User: The target is a DUF1643 domain-containing protein from Parasutterella.

Target sequence: MSDIKKSAEISPDGLYRYSLERTWDEDKPTVLFVCLNPSTADAVEDDATVRRMINFARQFGGGRLLVGNLFAFRSKNRNDLYTAKDPVGPENDEHLRRMIEAADIVIAAWGNYGSYLDRSSQFKETFKGYDIKCLALNQTGEPTHPLYVADGTKLQDL

Starting minibinder: QSIYSEEEKEELFKRALKFLSKEEIAEILRAAYILKVTGDSEPLMQLEGLAANDGEAEKLLEDVVEILLTAKSKEEAEEVLAEAEKILEEVANQ

Predicted complex (target, then binder):
């Protein structure tokens, strides 16, 4: 029976979650998902989306999941992003860079709302030169959220 | 089979019925089944907007989808769908 090690990096004021980690085999590759914004999952609790990402990470041969977000602002509702003064978070791109460099596979999965504030375009420019994959592309050209992707899907270029 | 017990599905549907009609929940279940069995995500993507304005509704939609995603085979997915539809009908008629 293997234990999953769980952690999260939250800003001192509690307003931002910059990373979430799930580790079940330290000898296997690290898979990073970059999503839209923090879900209700935390250092202890998983939700449907985190469970789905663990499943894909295992499918790709991974033993560690990292989760980053285009917007690090914590909220109970996605709509709170639209009222936040700084939804990205002042340290978010530095955390993203560290996770991208630590990961063996980087998967974009932020969905159609990633275009809010041109954030998905800004992310792509900031991290151009890194090999960033996705599970699928929506009709909008944005990478598909993990819940809307079939089991066994192969990675493709973002 | 599913990570949701019968009691957990009942509670989920009772909560979901506060935001979505029985027919809308049934469409989500069938769209998740189509995704699971065929890989076609388009039916489910067309339903994403049903919950777009409410974070609790969005979470409930995601949980409804997860009922089908954890099925281990196409045959199991069919059984899970049939059970979920029966439970939904029972809850909606209370």
């Amino acid at each position: 029976m293997s234990d999953i090690k769980k952690s999260a990096e939250i800003s001192p004021d509690g307003l931002y979650r910059y990373s979430l980690e799930r580790t079940w085999d330290e000898d296997k590759p690290t898979v990073l998902f970059v999503c839209l914004n923090p879900s209700t999952a935390d250092a202890v609790e998983d939700d449907a989306t985190v469970r789905r990402m663990i499943n894909f990470a295992r499918q790709f041969g991974g033993g560690r999941l990292l989760v980053g977000n285009l917007f690090a602002f914590r909220s109970k509702n996605r709509n709170d992003l639209y009222t936040a003064k700084d939804p990205v978070g002042p340290e978010n791109d530095e955390h993203l860079r560290r996770m991208i460099e630590a990961a063996d596979i980087v998967i974009a999965a932020w969905g159609n709302y990633g275009s809010y504030l041109d954030r998905s375009s800004q992310f792509k420019e900031t991290f151009k030169g890194y090999d960033i994959k996705c599970l699928a592309l929506n009709q909008t050209g944005e990478p598909t959220h993990p819940l809307y992707v079939a089991d066994g899907t192969k990675l493709q270029d973002l | 089979q599913s990570i949701y017990s019968e009691e957990e599905k009942e509670e989920l549907f009772k909560r979901a019925l506060k935001f979505l009609s029985k027919e809308e929940i049934a469409e989500i279940l069938r769209a998740a089944y189509i995704l699971k069995v065929t890989g076609d995500s388009e039916p489910l993507m067309q339903l994403e907007g049903l919950a777009a304005n409410d974070g609790e509704a969005e979470k409930l939609l995601e949980d409804v989808v997860e009922i089908l995603l954890t099925a281990k085979s196409k045959e199991e997915a069919e059984e899970v769908l049939a059970e979920a539809e029966k439970i939904l009908e029972e809850v909606a008629n209370q």

Where does the binder sit?

Expert: It covers a target loop bearing L147, Y148, V149 and A150, and reaches a target helix with R51 and R52 and the stretch from K76 to N79. Below, residues belong to the binder unless marked as the target's. All structures and changes in binding are computed by a model, not measured. Each trial is compared with the parent, the best design up to that point.

User: What does M to Q at position 45 do?

Expert: M45, in helix 3, rests against target Y148. Predicted binding is essentially unchanged, so the parent stays. Glutamine lies against the same ring, suggesting that this contact does not require methionine.

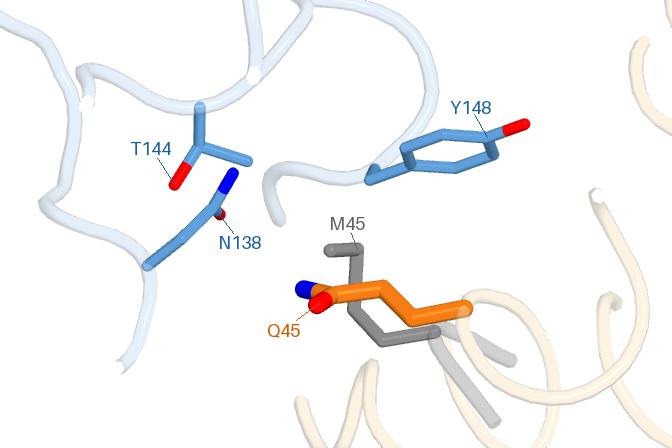
M to Q at position 45 near target N138 and Y148, with the old side chain gray, the new one orange and target residues blue. In every panel, a dashed line is a polar contact in that particular model; the text goes by what most predictions agree on, which may be fewer bonds.

User: And E to L at position 66?

Expert: E66, in helix 4, touches target A48 and forms a salt bridge with target R51. The edit is predicted to diminish binding sharply and is dropped. The model cannot place this variant reliably. Leucine cannot pair with arginine's charge, so losing the salt bridge is a plausible cause.

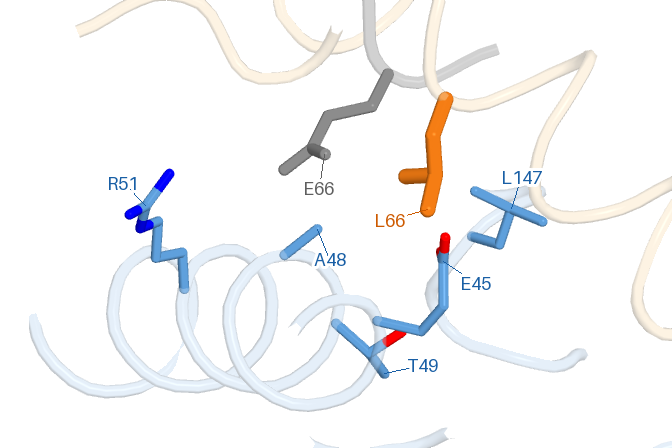
E to L at position 66, with target A48 and R51.

User: What about L to Y at position 61?

Expert: L61, in helix 4, only grazes target Y148. This is a predicted gain, and the variant becomes the parent. Y61 lies against target L147 and hydrogen bonds to target Y148. V65 also meets target L147, while L69 leaves it and I3 leaves target R51. The larger ring probably spans a gap that leucine leaves open.

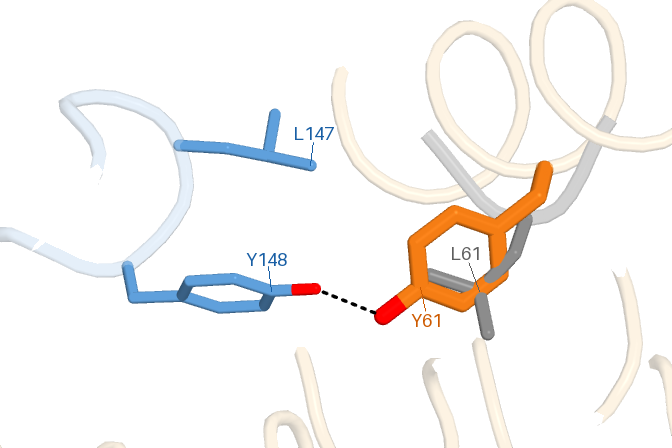
L to Y at position 61, beside target L147 and Y148.

User: Now take A to T at position 26, S to G at position 41 and M to Q at position 45.

Expert: A26, in helix 2, has no lasting target contact, while S41 and M45, in helix 3, both touch target Y148. The set is predicted to boost binding, and all three edits carry forward. G41 only skims that ring; Q45 stays on it and hydrogen bonds to target N138. E48 gains a hydrogen bond to target Y148, and L35 meets target V149. The helix may settle better against the loop, but this trial cannot credit any single edit.

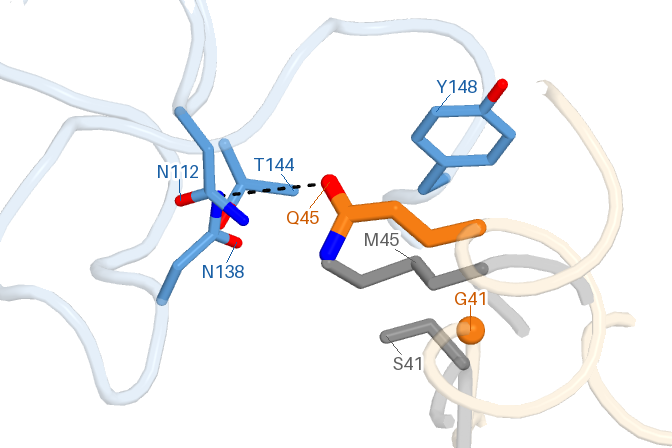
S to G at position 41 and M to Q at position 45, with target N138 and Y148.

User: How about A to E at position 52, N to D at position 53 and D to E at position 63?

Expert: All three old contacts are faint: loop residue A52 with target R78 and N79, its neighbor N53 with target N77 and N79, and helix 4's D63 with target A48 and R51. The variant is about level by the score and is not kept. E52 hydrogen bonds to target Y113 and D53 to target N79, while E63 brushes target A48. Such bonds may merely replace bonds to water.

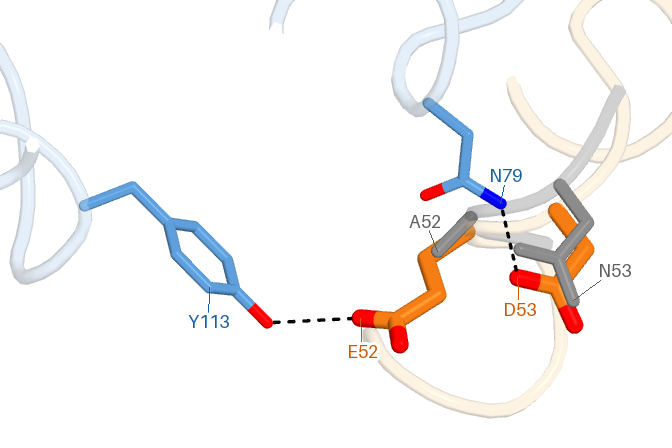
A to E at position 52 and N to D at position 53, with target N79 and Y113.

User: What of E to M at position 48, A to G at position 52 and L to Q at position 69?

Expert: E48, in helix 3, leans on target Y148 and hydrogen bonds to it. A52 grazes target R78 and N79, and L69, in helix 4, touches target R52. The variant is expected to be a weaker binder and is discarded. M48 still packs, but both it and Y61 lack the hydrogen bonds to target Y148, and G52 makes no lasting contact. Q69 stays on target R52 and bonds to the backbone of target L147, while N53 engages target R78 and N79. The lost bonds or a floppier loop may outweigh these additions.

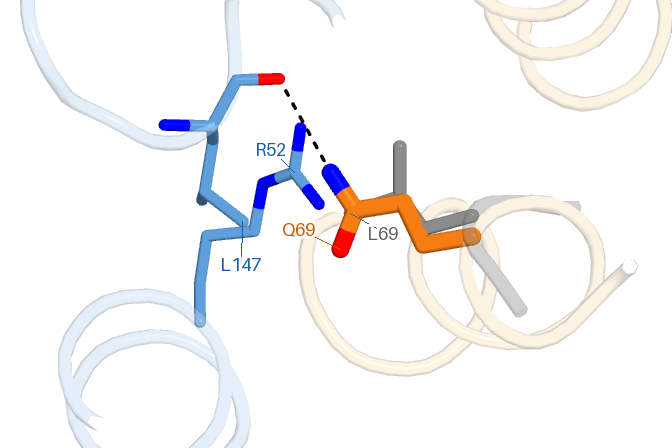
L to Q at position 69, with target R52 and L147.

User: And N to D at position 53 alone?

Expert: N53 lightly touches target N77 and N79. Predicted binding holds steady, and the parent stays. D53 touches them just as lightly, probably too little for its charge to matter.

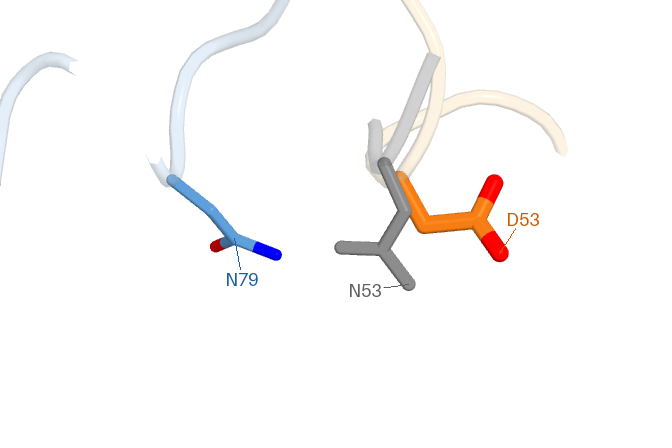
N to D at position 53, near target N79.

User: What happens with E to K at position 42, A to E at position 52 and E to M at position 58?

Expert: E42, in helix 3, has no regular target partner, A52 skims target R78 and N79, and E58, in helix 4, forms a salt bridge with target R78. Together the edits are predicted to stabilize the complex, giving a new parent. E52 now pairs with target R78, and both packs against and hydrogen bonds to target Y113. M58 brushes target Y148, and K42 stays off the target. Engaging the arginine from the loop may suit the site, though the edits' contributions are not separated here.

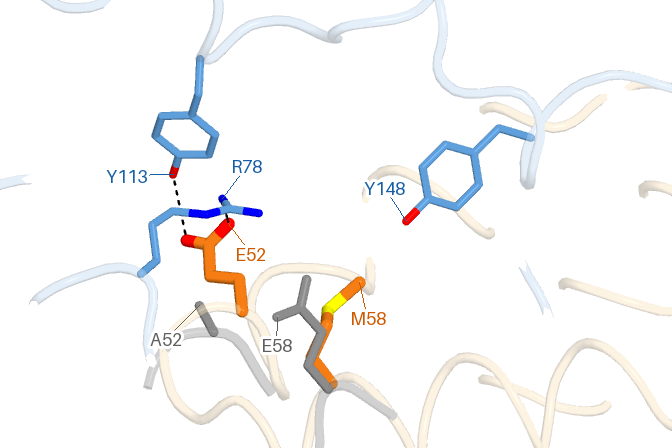
A to E at position 52 and E to M at position 58, with target R78, Y113 and Y148.

User: What does G to S at position 41 do?

Expert: G41 just reaches target Y148. Restoring serine is a predicted loss, so glycine stays. S41 presses on that residue and hydrogen bonds to its backbone, but contacts vanish between L35 and target V149 and between Q45 and target N138, and E52 stops packing against target Y113. Even a small side chain here may prop the surfaces apart.

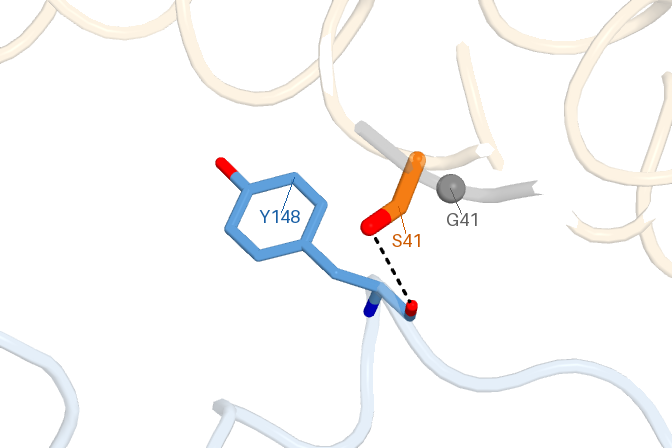
G to S at position 41, beside target Y148.

User: And Y to L at position 61?

Expert: In this parent, Y61 lies against target Y148 and hydrogen bonds to it. Leucine is inferior by the score and is not kept. It has no lasting target contact, V65 leaves target L147, and E48 loses a salt bridge with target R78. Although E62 no longer sits near the like charge of target D47, the ring's packing seems to matter more.

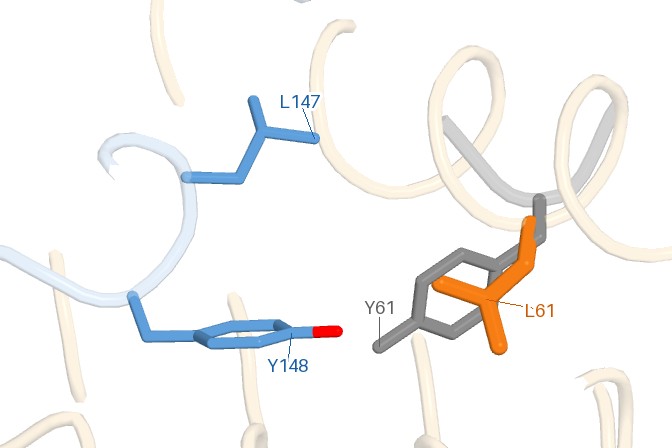
Y to L at position 61, with target L147 and Y148.

User: How does D to P at position 63 fare?

Expert: D63 only brushes target A48 and R51. The edit is predicted to destabilize the complex severely and is rejected. P63 stays off the target. K59 meets target T40, but G55 loses its backbone bond to target K76, and E52 and E62 stop packing against target Y113 and L147, respectively. Proline lacks the backbone hydrogen that a helix needs, so it probably distorts helix 4.

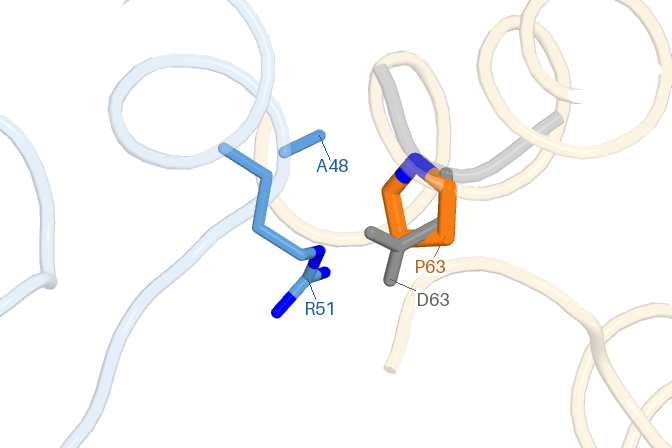
D to P at position 63, near target A48 and R51.

User: Consider E to Q at position 24, D to E at position 63 and L to I at position 68.

Expert: E24, in helix 2, and L68, in helix 4, have no persistent target contacts, and D63 grazes target A48 and R51. Predicted binding is about the same, so the parent remains. Of the new residues, only E63 reaches the target, faintly, at its A48. E66 gains packing against target R51, while Q45 loses its bond to target N138 and E62 leaves target L147. These conservative edits probably preserve the helices.

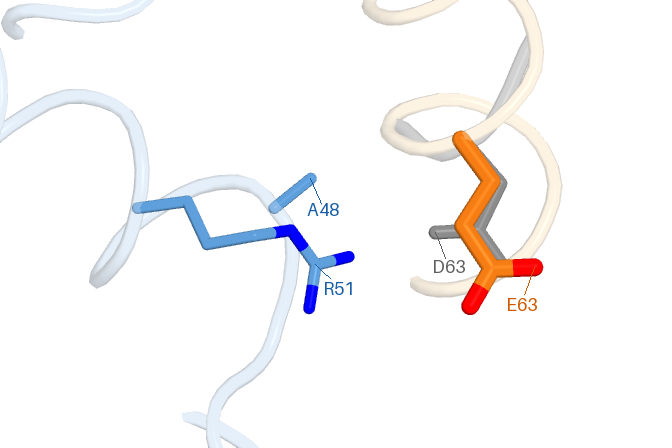
D to E at position 63, near target A48 and R51.

User: What about L to R at position 44, D to P at position 54 and L to R at position 69?

Expert: L44, in helix 3, sits against target Y148, loop residue D54 skims target K76 and N77, and L69 touches target R52. The result is a large predicted loss, and the set is dropped. No dependable binding arrangement emerges. R44 may bury a charge, P54 may strain the loop, and R69 may repel target R52, but none can be singled out.

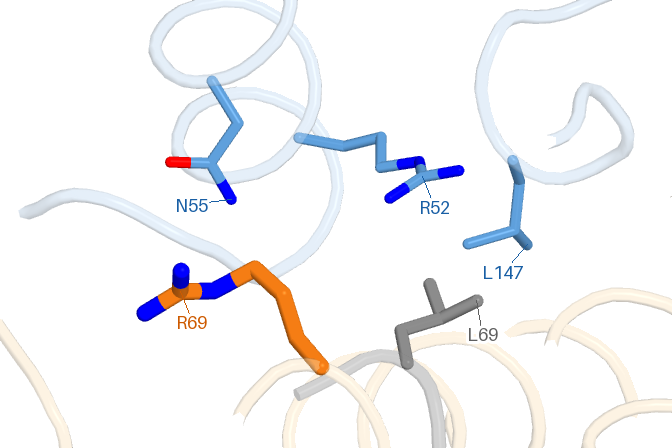
L to R at position 69, overlaid on the parent's pose, with target R52 and L147.

User: And E to A at position 52?

Expert: E52 has its salt bridge with target R78, plus packing and a hydrogen bond with target Y113. Predicted binding hardly moves, and E52 is retained. Alanine merely grazes target R78, so those contacts appear dispensable. This suggests that the earlier predicted gain owes more to K42, M58 or both.

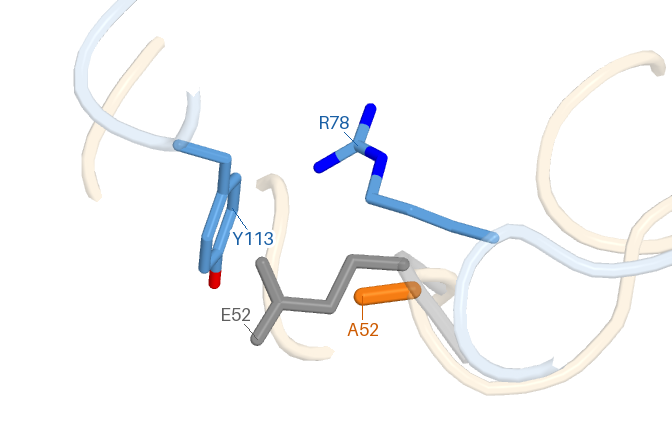
E to A at position 52, with target R78 and Y113.

User: What does Y to F at position 61 do?

Expert: Y61 meets target Y148 through packing and a hydrogen bond. The two designs are comparable by the score, so tyrosine stays. F61 rests against target L147, and E52 loses its salt bridge with target R78. Since leucine falls short here and phenylalanine does not, the aromatic ring likely matters more than the hydroxyl.

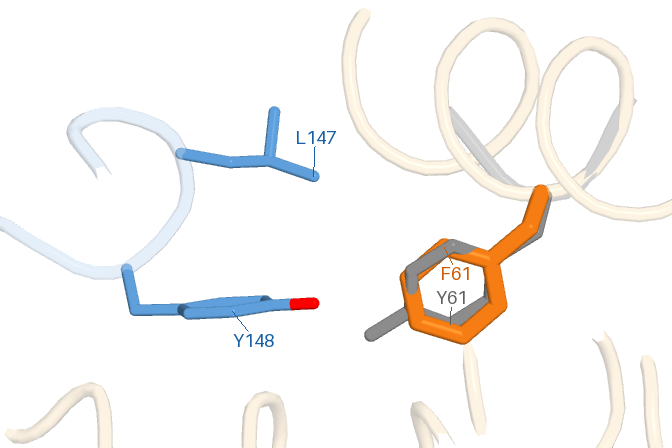
Y to F at position 61, beside target L147 and Y148.

User: How about K to M at position 9, D to N at position 54 and Y to F at position 61?

Expert: K9, in helix 1, has no steady partner on the target, D54 brushes target K76 and N77, and Y61 packs and bonds with target Y148. Binding is expected to be similar, and the parent is unchanged. M9 and N54 behave like the residues they replace, and F61 again meets target L147, consistent with either ring serving.

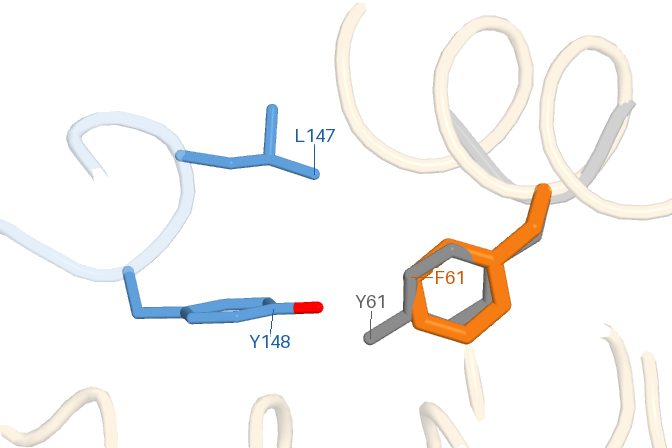
Y to F at position 61 in the combined variant, with target L147 and Y148.

User: And L to E at position 35?

Expert: L35, in helix 2, nestles against target Y148, V149 and A150. The variant is expected to be a far weaker binder and is set aside. Its placement is too uncertain to assign contacts. Glutamate would probably have to shed water against a largely nonpolar patch, with little to repay the cost.

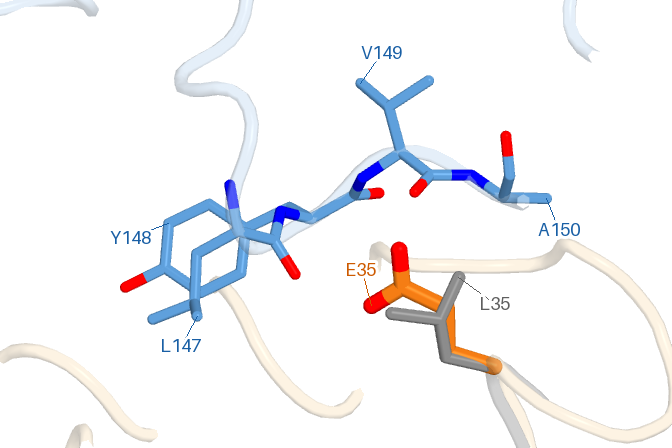
L to E at position 35, overlaid on the parent's pose, with target Y148, V149 and A150.

User: Which design is best overall, and what does this target want?

Expert: The best by the score is: QSIYSEEEKEELFKRALKFLSKEEITEILRAAYILKVTGDGKPLQQLEGLAENDGEAMKLYEDVVEILLTAKSKEEAEEVLAEAEKILEEVANQ

It carries T26, G41, K42, Q45, E52, M58 and Y61. Its interface is confidently modelled, and it is predicted to bind far better than the starting design.

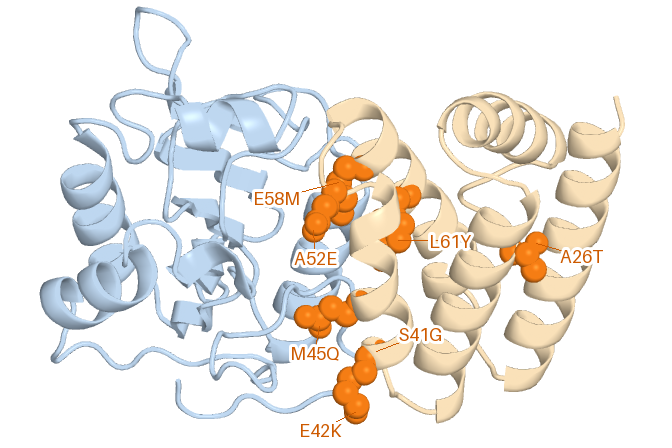
The final complex, with the target pale blue, the binder pale orange and side chains that differ from the start as orange spheres.

The predictions favor a close fit around the target's loop from L147 to A150: a hydrophobic side chain at binder position 35, an aromatic ring at 61 and glycine at 41. L44 and E48 also line target Y148 and seem worth keeping, although they are edited only in combinations. Position 45 accepts methionine or glutamine.

Beside that patch, the predictions favor glutamate at 66, facing target R51. K36 pairs with target D151, but its importance is untested. Extra polar contacts from positions 52 and 53 add little.

The predictions argue against a negative charge at 35, leucine at 61 or 66, serine at 41, proline at 63 within helix 4, and the combination of arginines at 44 and 69 with proline at 54.